# Fitting a minibinder to the helices of FliJ

A helical surface poses a chemical problem: a binder must cover exposed nonpolar side chains while accommodating the charged and polar groups that lie right beside them. Here that surface belongs to the flagellar export protein FliJ from Aliiroseovarius, and the binder is a 70-residue miniprotein that engages it with two helices. All structures and changes in binding below come from computation, and none has been measured.

Target sequence: MKKQLQQLGEVSNMILDLKLADLQTVAQQIGALQAENQKVRRDQERRVHELGQTEMPDLAQYAGQDERWNAWVQTKIKARNIELAKLSAEREDRMAAARTAMGRAEVIKSLLKKKSI

Starting binder: MKKKKKLKIDKLDVKTLTKALDKAKKILKKLKKGEPGEDSKKTRKKVEDNLDAIFELFAKIDKKKKRKKA

This is the structural model for those sequences.
Amino acid sequence: MKKQLQQLGEVSNMILDLKLADLQTVAQQIGALQAENQKVRRDQERRVHELGQTEMPDLAQYAGQDERWNAWVQTKIKARNIELAKLSAEREDRMAAARTAMGRAEVIKSLLKKKSI
Amino acid sequence: MKKKKKLKIDKLDVKTLTKALDKAKKILKKLKKGEPGEDSKKTRKKVEDNLDAIFELFAKIDKKKKRKKA
């Protein structure tokens, strides 16, 4: 049984590695969407600042174009926040799976160290 | 009785257990190499379910050793 327990330990560690990789992938996806939202918010802030320093021939027309751009921006941010919520739930599931795999790997490691009586 | 496809470990056959673990190790090595897809997800789940059964069997053996009649 020691050989089979050693093999189970190896396989359990391989499963843990896969679960950690899954977790890292979703964490990277979350970070990328957050960075995109932050970039868009910075661009929005820069655009507002530039409007305050710019003289326009037709201010009423320019303000209308700015409203459409801001509405489009908010639509994109809203869509990303929906995806972020979905990915955050997935991250919680993958974290639980990794915790379970880690616990199993630790149990097998303990059994291998334990003197059989 | 016809052959059974599912892993059968009800009597702790060491030869069958070793074969199942070797097969699981080979499959996991392929998955670790990054062969993504729907078939990879299904294959991964099958391997994990079989290993869960093996893990539970070892856990039962360990419990029996601890619950020796005192």
């Amino acid at each position: 049984m020691k050989k089979q327990l050693q093999q189970l330990g190896e396989v359990s560690n391989m499963i843990l590695d896969l679960k950690l990789a899954d977790l890292q992938t979703v964490a990277q996806q979350i970070g990328a969407l957050q960075a995109e939202n932050q970039k868009v918010r910075r661009d929005q802030e820069r655009r507002v600042h530039e409007l305050g320093q710019t003289e326009m021939p037709d201010l009423a027309q320019y303000a209308g174009q700015d409203e459409r751009w801001n509405a489009w921006v908010q639509t994109k941010i809203k869509a990303r926040n929906i995806e972020l919520a979905k990915l955050s739930a997935e991250r919680e599931d993958r974290m639980a799976a990794a915790r379970t795999a880690m616990g199993r790997a630790e149990v097998i490691k303990s059994l291998l160290k334990k003197k059989s009586i | 009785m016809k052959k059974k496809k599912k892993l059968k470990i009800d009597k702790l056959d060491v030869k069958t257990l070793t074969k199942a673990l070797d097969k699981a190790k080979k499959i996991l090595k392929k998955l670790k190499k990054g062969e993504p897809g729907e078939d990879s997800k299904k294959t991964r789940k099958k391997v994990e379910d079989n290993l869960d059964a093996i893990f539970e069997l070892f856990a039962k053996i360990d419990k029996k050793k601890k619950r020796k009649k005192a």

In the starting model, the binder's first helix follows the target's N-terminal helix, while its second also reaches the C-terminal stretch around target Arg104. Substitutions always refer to the binder. Each design is compared with its parent, the best design up to that point.

## Along the second helix

What does A59L, in the second helix, do to binding?

Prediction: Affinity rises sharply, and this design becomes the parent. Ala59 has no persistent contact, and leucine only grazes target Val107. Elsewhere, binder Val14 and Leu17 pick up target Met1. A better seating of the whole binder is possible, but the small local contact hardly explains so large a gain.

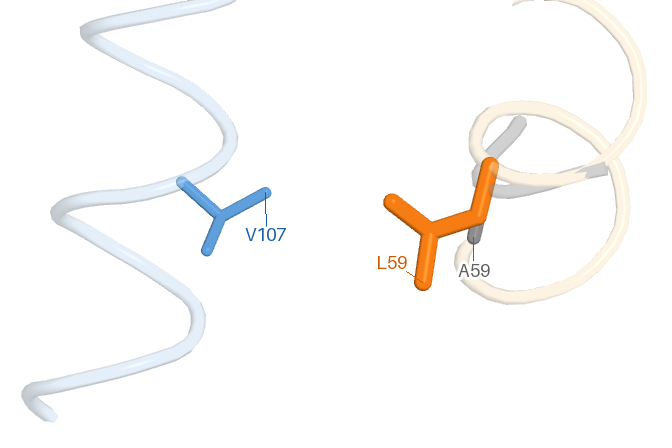
A59L beside target Val107, with the old side chain gray, the new one orange and target residues blue. Only one of the repeated predictions is pictured each time, with dashes for its possible hydrogen bonds; the discussion ignores those that don't recur across predictions.

How does the binder fare with K3Y in the N-terminal loop and I54A and F55Y in the second helix?

Prediction: It comes out behind the parent. Position 3 stays clear of the target. Alanine at 54 keeps only a trace of isoleucine's contact with target Leu8, and Tyr55 loses Leu8 while retaining target Arg104, Val107 and Ile108. Poorer coverage of Leu8 may be the cost, though no substitution is tested alone.

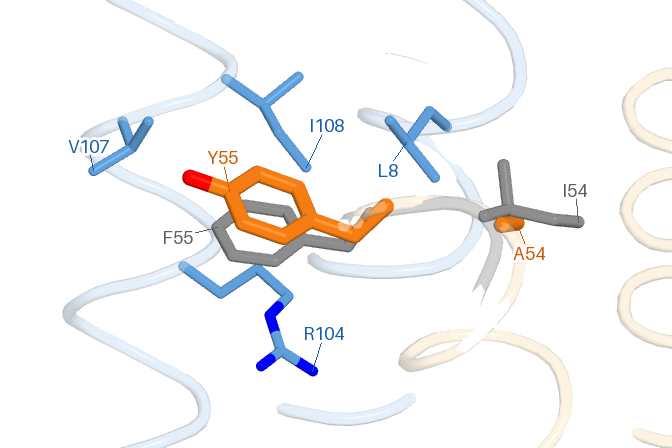
F55Y and I54A with target Leu8, Arg104, Val107 and Ile108.

## The target's N-terminus and the polar edges

Does V14L, early in the first helix, change anything?

Prediction: Affinity is essentially level, so the parent stays. Leucine keeps valine's contact with target Met1 and adds Gln4, but binder Leu17 loses Met1. The extra bulk seems mainly to redistribute contacts.

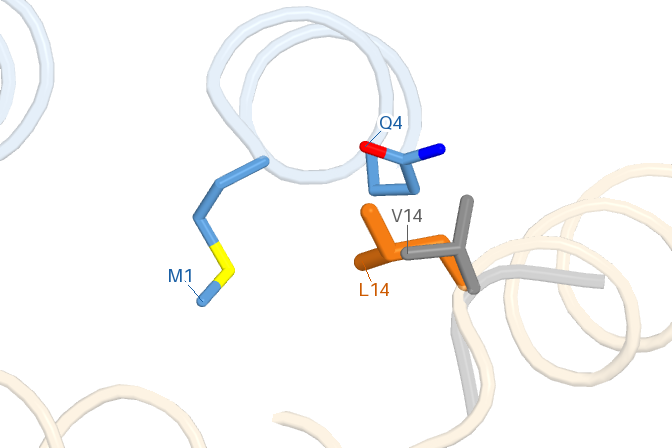
V14L next to target Met1 and Gln4.

What follows from L17K and K32I in the first helix, with D52I in the second?

Prediction: Affinity falls steeply. Lys17 meets target Gln4 in place of Met1, and Ile52 still touches target Arg104 but cannot form aspartate's salt bridge. Ile32 turns a marginal contact into packing against target Met14 and Leu18, which apparently cannot offset the other changes.

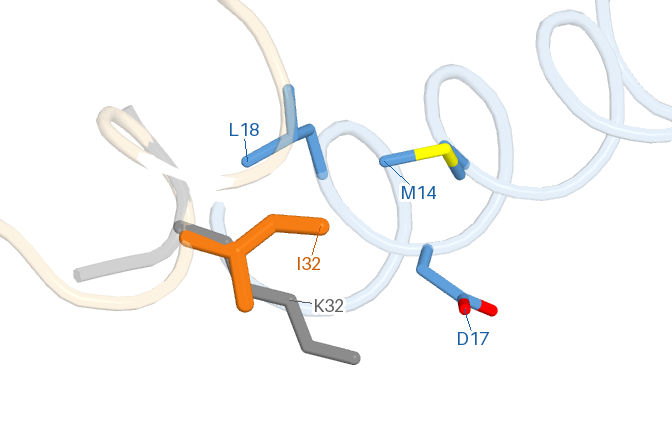
K32I near target Met14, Asp17 and Leu18.

How do F55Y, F58L and K66E, all in the second helix, work together?

Prediction: They are expected to hurt. Tyr55 loses target Val107, and Leu58 touches target Met1 and Leu5 where phenylalanine covered Gln4, Leu5 and Leu8. Glu66 removes a positive charge near target Lys114 but scarcely reaches it. Thinner nonpolar packing plausibly outweighs that relief.

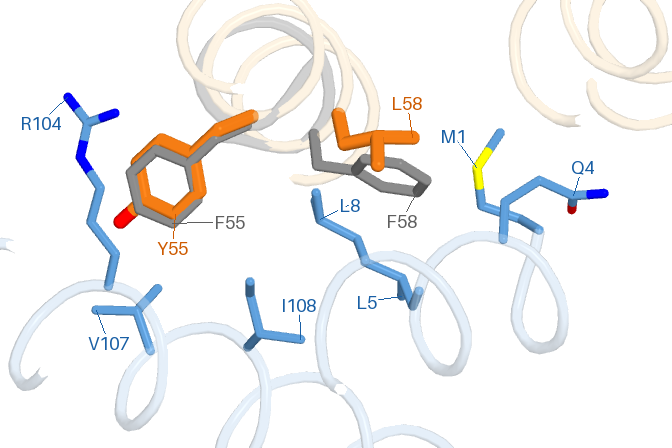
F55Y and F58L among target Met1, Gln4, Leu5, Leu8, Arg104, Val107 and Ile108.

What about the conservative set D22N and L31V in the first helix and E48D in the second?

Prediction: Binding weakens. Asn22 preserves the hydrogen bond to target Gln7, Val31 rests more fully on target Leu18, and Asp48 adds a salt bridge with target Arg104 to the one with Lys19. These contacts do not explain the decline, although binder Val14 and Lys29 lose target Met1 and Met14, respectively.

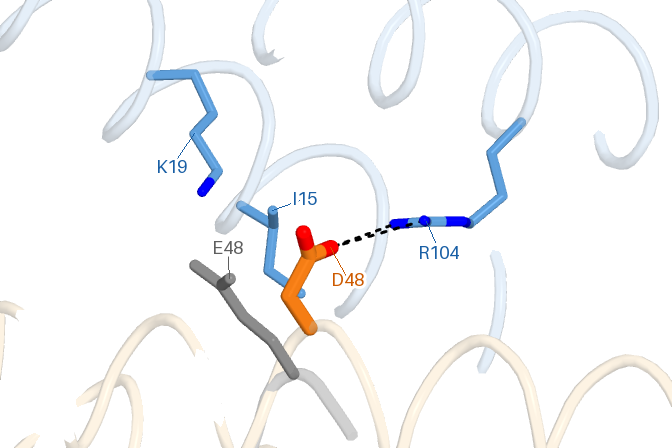
E48D with target Ile15, Lys19 and Arg104.

Does the charge reversal K64E, late in the second helix, matter?

Prediction: It makes no appreciable difference, and the parent is retained. Neither lysine nor glutamate has a lasting contact with the target, so the charge probably faces solvent.

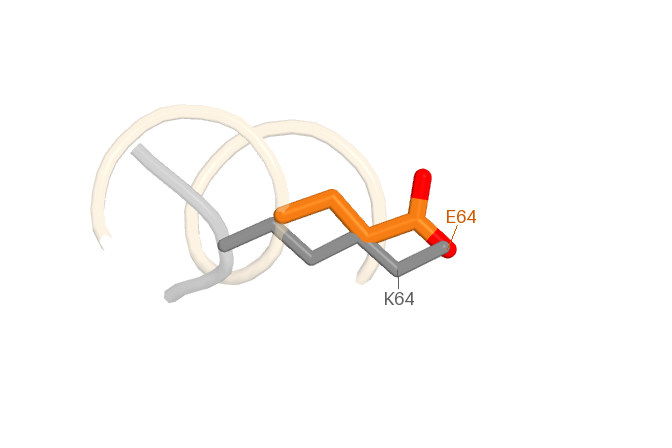
K64E, with no target residue close enough to be drawn.

## The aromatic middle and its surroundings

What happens when V14E in the first helix joins F55Y and K64E in the second?

Prediction: Affinity rises, and all three substitutions pass into the new parent. Valine at 14 simply touches target Met1, whereas glutamate also hydrogen-bonds to the Met1 backbone, lies against target Gln4 and bonds to it through the main chain. Tyr55 keeps phenylalanine's partners, Glu64 stays uninvolved, and binder Asp62 loses its salt bridge with target Lys114. Since K64E alone is neutral, anchoring by Glu14 is an attractive explanation, but it is not separated from F55Y.

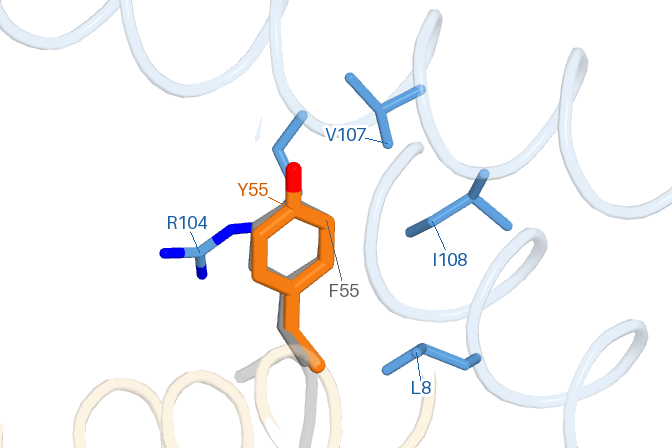
F55Y against target Leu8, Arg104, Val107 and Ile108.

Where do L17K in the first helix and D52Q and L59F in the second leave the binder?

Prediction: It lands far behind, with no reliable binding geometry. In the parent, Leu17 covers target Met1 and Gln4, Asp52 pairs with Arg104, and Leu59 brushes Val107 and Leu111. A charge at 17 or a bulky ring at 59 might disturb the fit, but the new contacts cannot be read.

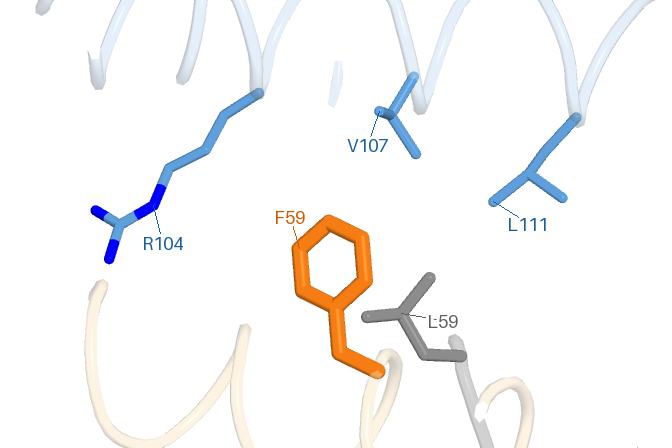
L59F near target Arg104, Val107 and Leu111.

What is the effect of F58L by itself?

Prediction: It weakens binding. Phe58 spans target Met1, Gln4, Leu5 and Leu8, while leucine retains only Met1 and Leu5. Both side chains are hydrophobic, so the ring's breadth is probably what counts.

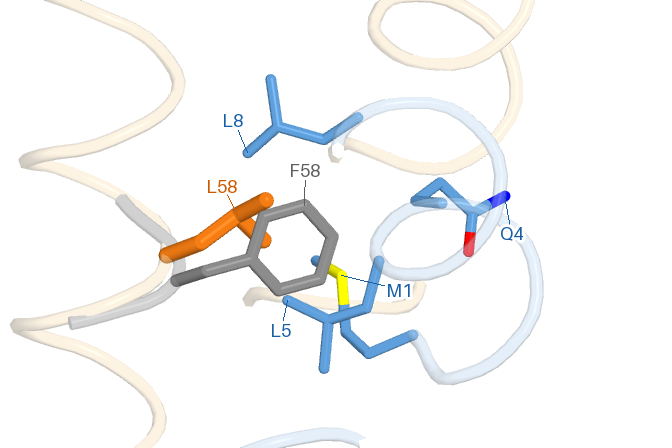
F58L facing target Met1, Gln4, Leu5 and Leu8.

How does the second helix respond to D52Q, Y55K and F58W?

Prediction: Affinity drops heavily, and the binder cannot be placed with confidence. The design gives up the Asp52 salt bridge to target Arg104 and alters both aromatic residues. Lysine would bring positive charge near Arg104 and the nonpolar Leu8, Val107 and Ile108, while tryptophan might crowd the site around target Leu5. Neither explanation is isolated.

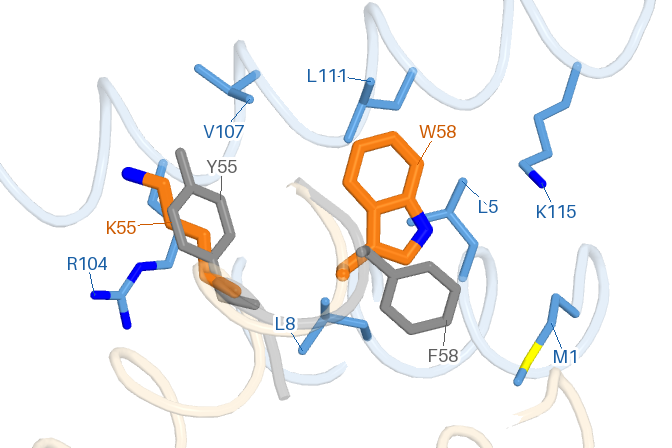
F58W and Y55K, laid onto the parent's pose, with target Met1, Leu5, Leu8, Arg104, Val107, Leu111 and Lys115.

What comes of L21V in the first helix with Y55Q and K66W in the second?

Prediction: The combination is expected to hurt badly, and the model settles on no trustworthy arrangement. The parent's Leu21 lies against target Gln4, Gln7 and Leu8, its Tyr55 spans both target helices, and its Lys66 sits near target Lys114. Shortening the leucine and removing the ring could both leave Leu8 poorly covered.

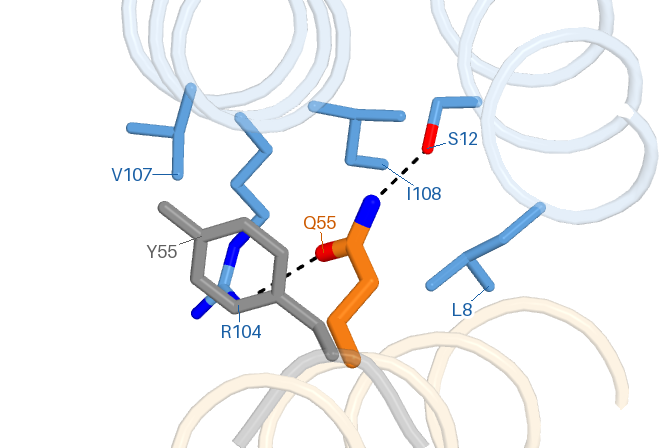
Y55Q with target Leu8, Ser12, Arg104, Val107 and Ile108.

## The first helix and the charged rim

Does T18S, which removes a methyl group in the first helix, affect binding?

Prediction: Affinity holds about steady, and Thr18 stays. Serine keeps the hydrogen bond to target Gln4 and adds one to Gln7. The methyl group appears dispensable, and the added bond brings no clear benefit.

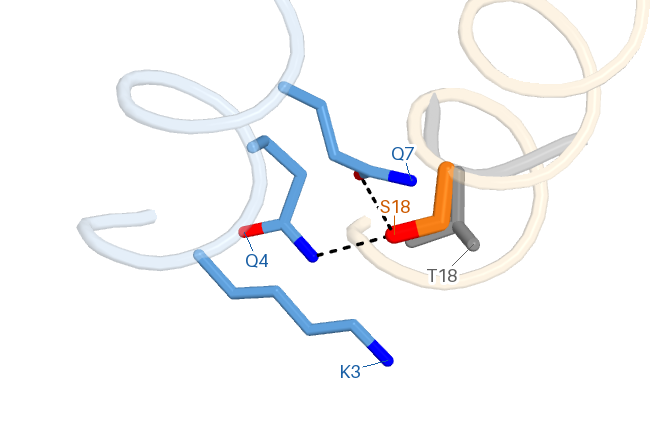
T18S beside target Lys3, Gln4 and Gln7.

What results from A24I in the first helix with D52Q and K66E in the second?

Prediction: This design comes out ahead and becomes the parent, carrying all three substitutions. Isoleucine rests on target Val11, which alanine hardly reaches. Gln52 replaces the salt bridge to target Arg104 with a hydrogen bond, while binder Glu48 switches from target Lys19 to Arg104. Glu66 turns a like-charge encounter with target Lys114 into a salt bridge, and binder Asp62 pairs with Lys114 again. D52Q and K66E also occur in designs that fall behind, so the credit belongs to the combination.

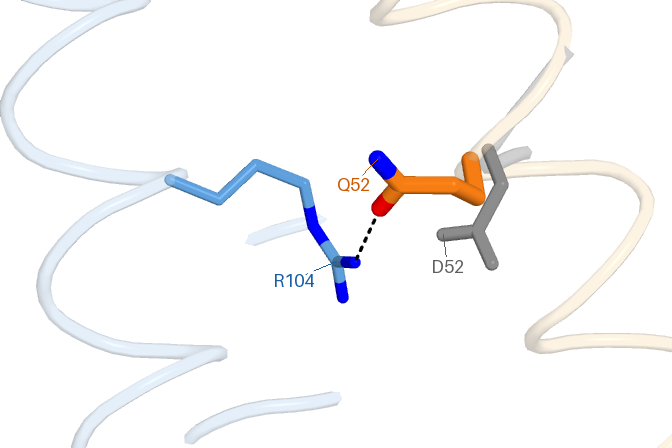
D52Q next to target Arg104.

How do L17K and K29L in the first helix combine with F58Y in the second?

Prediction: Affinity falls. Lys17 loses leucine's contacts with target Met1 and Gln4, and binder Glu14 loses its hydrogen bond to the Met1 backbone. Leu29 improves on lysine's faint contact with target Met14, and Tyr58 keeps the ring's partners. Suspicion rests on L17K, though it is never tested alone.

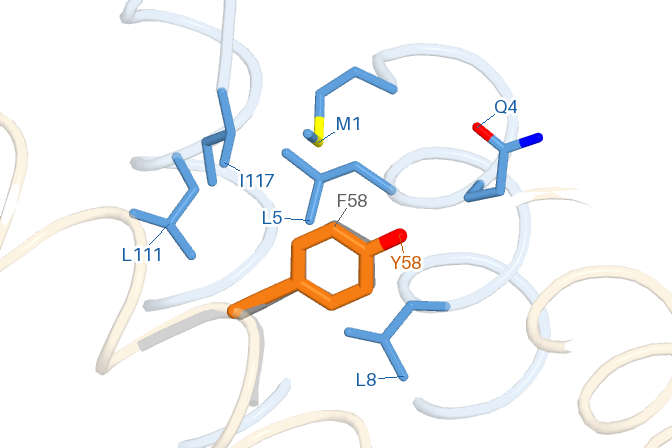
F58Y with target Met1, Gln4, Leu5, Leu8, Leu111 and Ile117.

What do I24V and L31F in the first helix and D62Y in the second produce?

Prediction: Binding weakens greatly. Val24 still meets target Val11, and Phe31 gains a contact with target Leu18 that leucine lacks. Tyr62 stays against target Leu111 but forfeits aspartate's salt bridge with Lys114. Binder Glu48 also leaves target Arg104 for Lys19, and binder Leu17 and Leu51 lose target Met1 and Leu8, suggesting a disturbance across the interface.

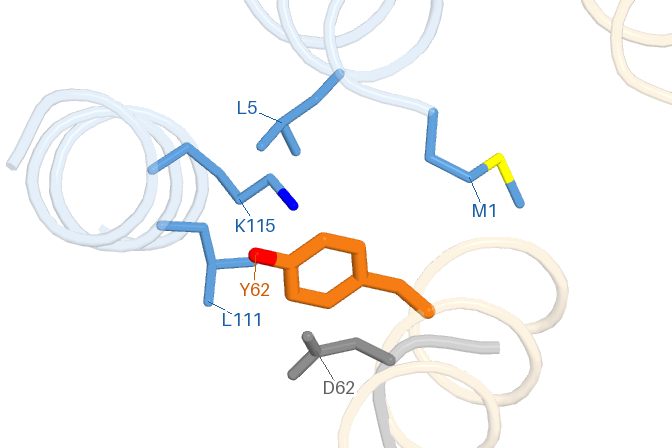
D62Y, with the old binder laid onto the new pose, near target Met1, Leu5, Leu111 and Lys115.

What does F58L do on its own in the current parent?

Prediction: It comes out behind again. Leucine keeps target Met1, Leu5 and, this time, Leu8, but loses Gln4. Binder Ile54 also loses Leu8, and binder Leu17 loses Gln4. The smaller side chain seems to fill this site less well in either background.

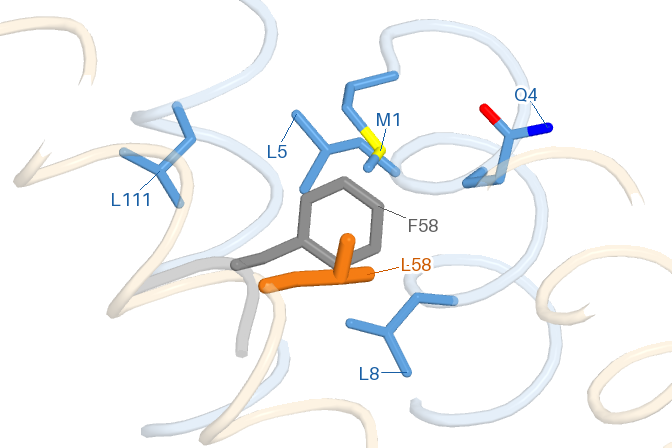
F58L among target Met1, Gln4, Leu5, Leu8 and Leu111.

How does the first helix take E14T, I24K and K32R?

Prediction: Affinity declines sharply. Thr14 keeps target Gln4 but loses Met1, including the backbone hydrogen bond, and Lys24 abandons target Val11. Arg32 forms a salt bridge with target Asp17 and lies more fully against Leu18. That gain at the edge apparently cannot replace the lost anchoring and packing.

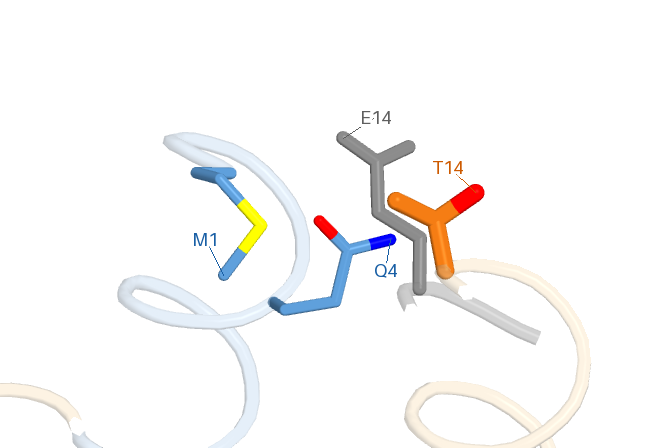
E14T beside target Met1 and Gln4.

What is the outcome of L21F, L28F and K32E, all in the first helix?

Prediction: They weaken binding severely. Phe21 keeps leucine's partners, target Gln4, Gln7 and Leu8, while Phe28 adds target Leu18 to Met14 and Ile15. Glu32 loses lysine's light touch on Leu18. Binder Glu14 loses both Met1 and Gln4, so the larger rings may lever the helix off the target's N-terminus, although the charge reversal could contribute too.

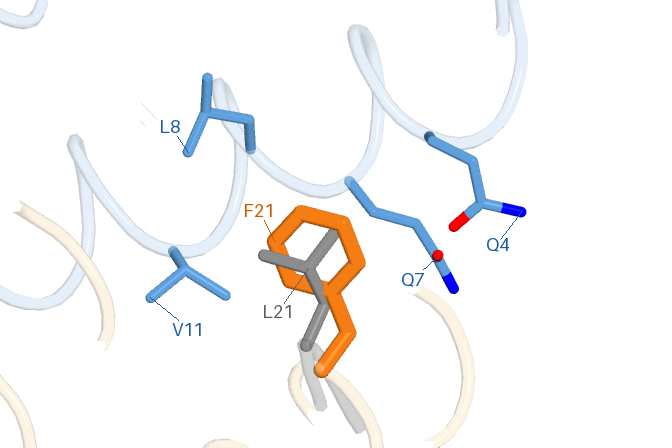
L21F with target Gln4, Gln7, Leu8 and Val11.

## The interface as a whole

The best design carries V14E, A24I, D52Q, F55Y, A59L, K64E and K66E. It is predicted to bind far more strongly than the starting binder, and its interface is modelled with confidence.

Final binder: MKKKKKLKIDKLDEKTLTKALDKIKKILKKLKKGEPGEDSKKTRKKVEDNLQAIYELFLKIDKEKERKKA

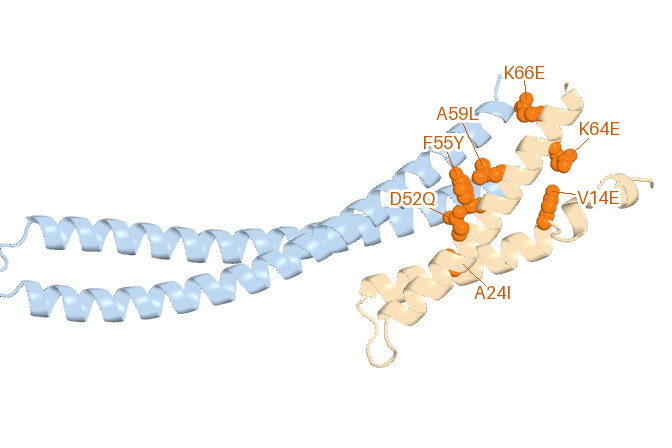
The final complex, with the target pale blue, the binder pale orange and the side chains that differ from the start as orange spheres.

The predictions favor continuous nonpolar cover of the target's N-terminal helix, from Met1 through Leu8 and Val11 to Ile15. Binder Leu17, Leu21, Ile24, Leu28, Leu51 and Ile54 supply it with aliphatic side chains. Two rings complete the core: Phe58 over target Met1, Gln4, Leu5 and Leu8, and tyrosine or phenylalanine at 55 over target Arg104, Val107 and Ile108. Leucine at 59 is strongly favored over alanine, despite its slight direct contact.

Around that core, the predictions favor complementary polar groups. Binder Glu14 bonds to the target's Met1 backbone, and a small hydroxyl side chain at 18 serves target Gln4 and Gln7. Binder Glu48 and Gln52 meet target Arg104, while binder Asp62 and Glu66 meet target Lys114.

The clearest thing to avoid is shrinking Phe58 to leucine. Lysine at 17 or 24, loss of the ring at 55, and added rings at 21, 28 or 62 also accompany weaker predicted binding, though only in combination with other substitutions. New contacts at the edge, around binder positions 29 to 32, do not rescue any design that has them.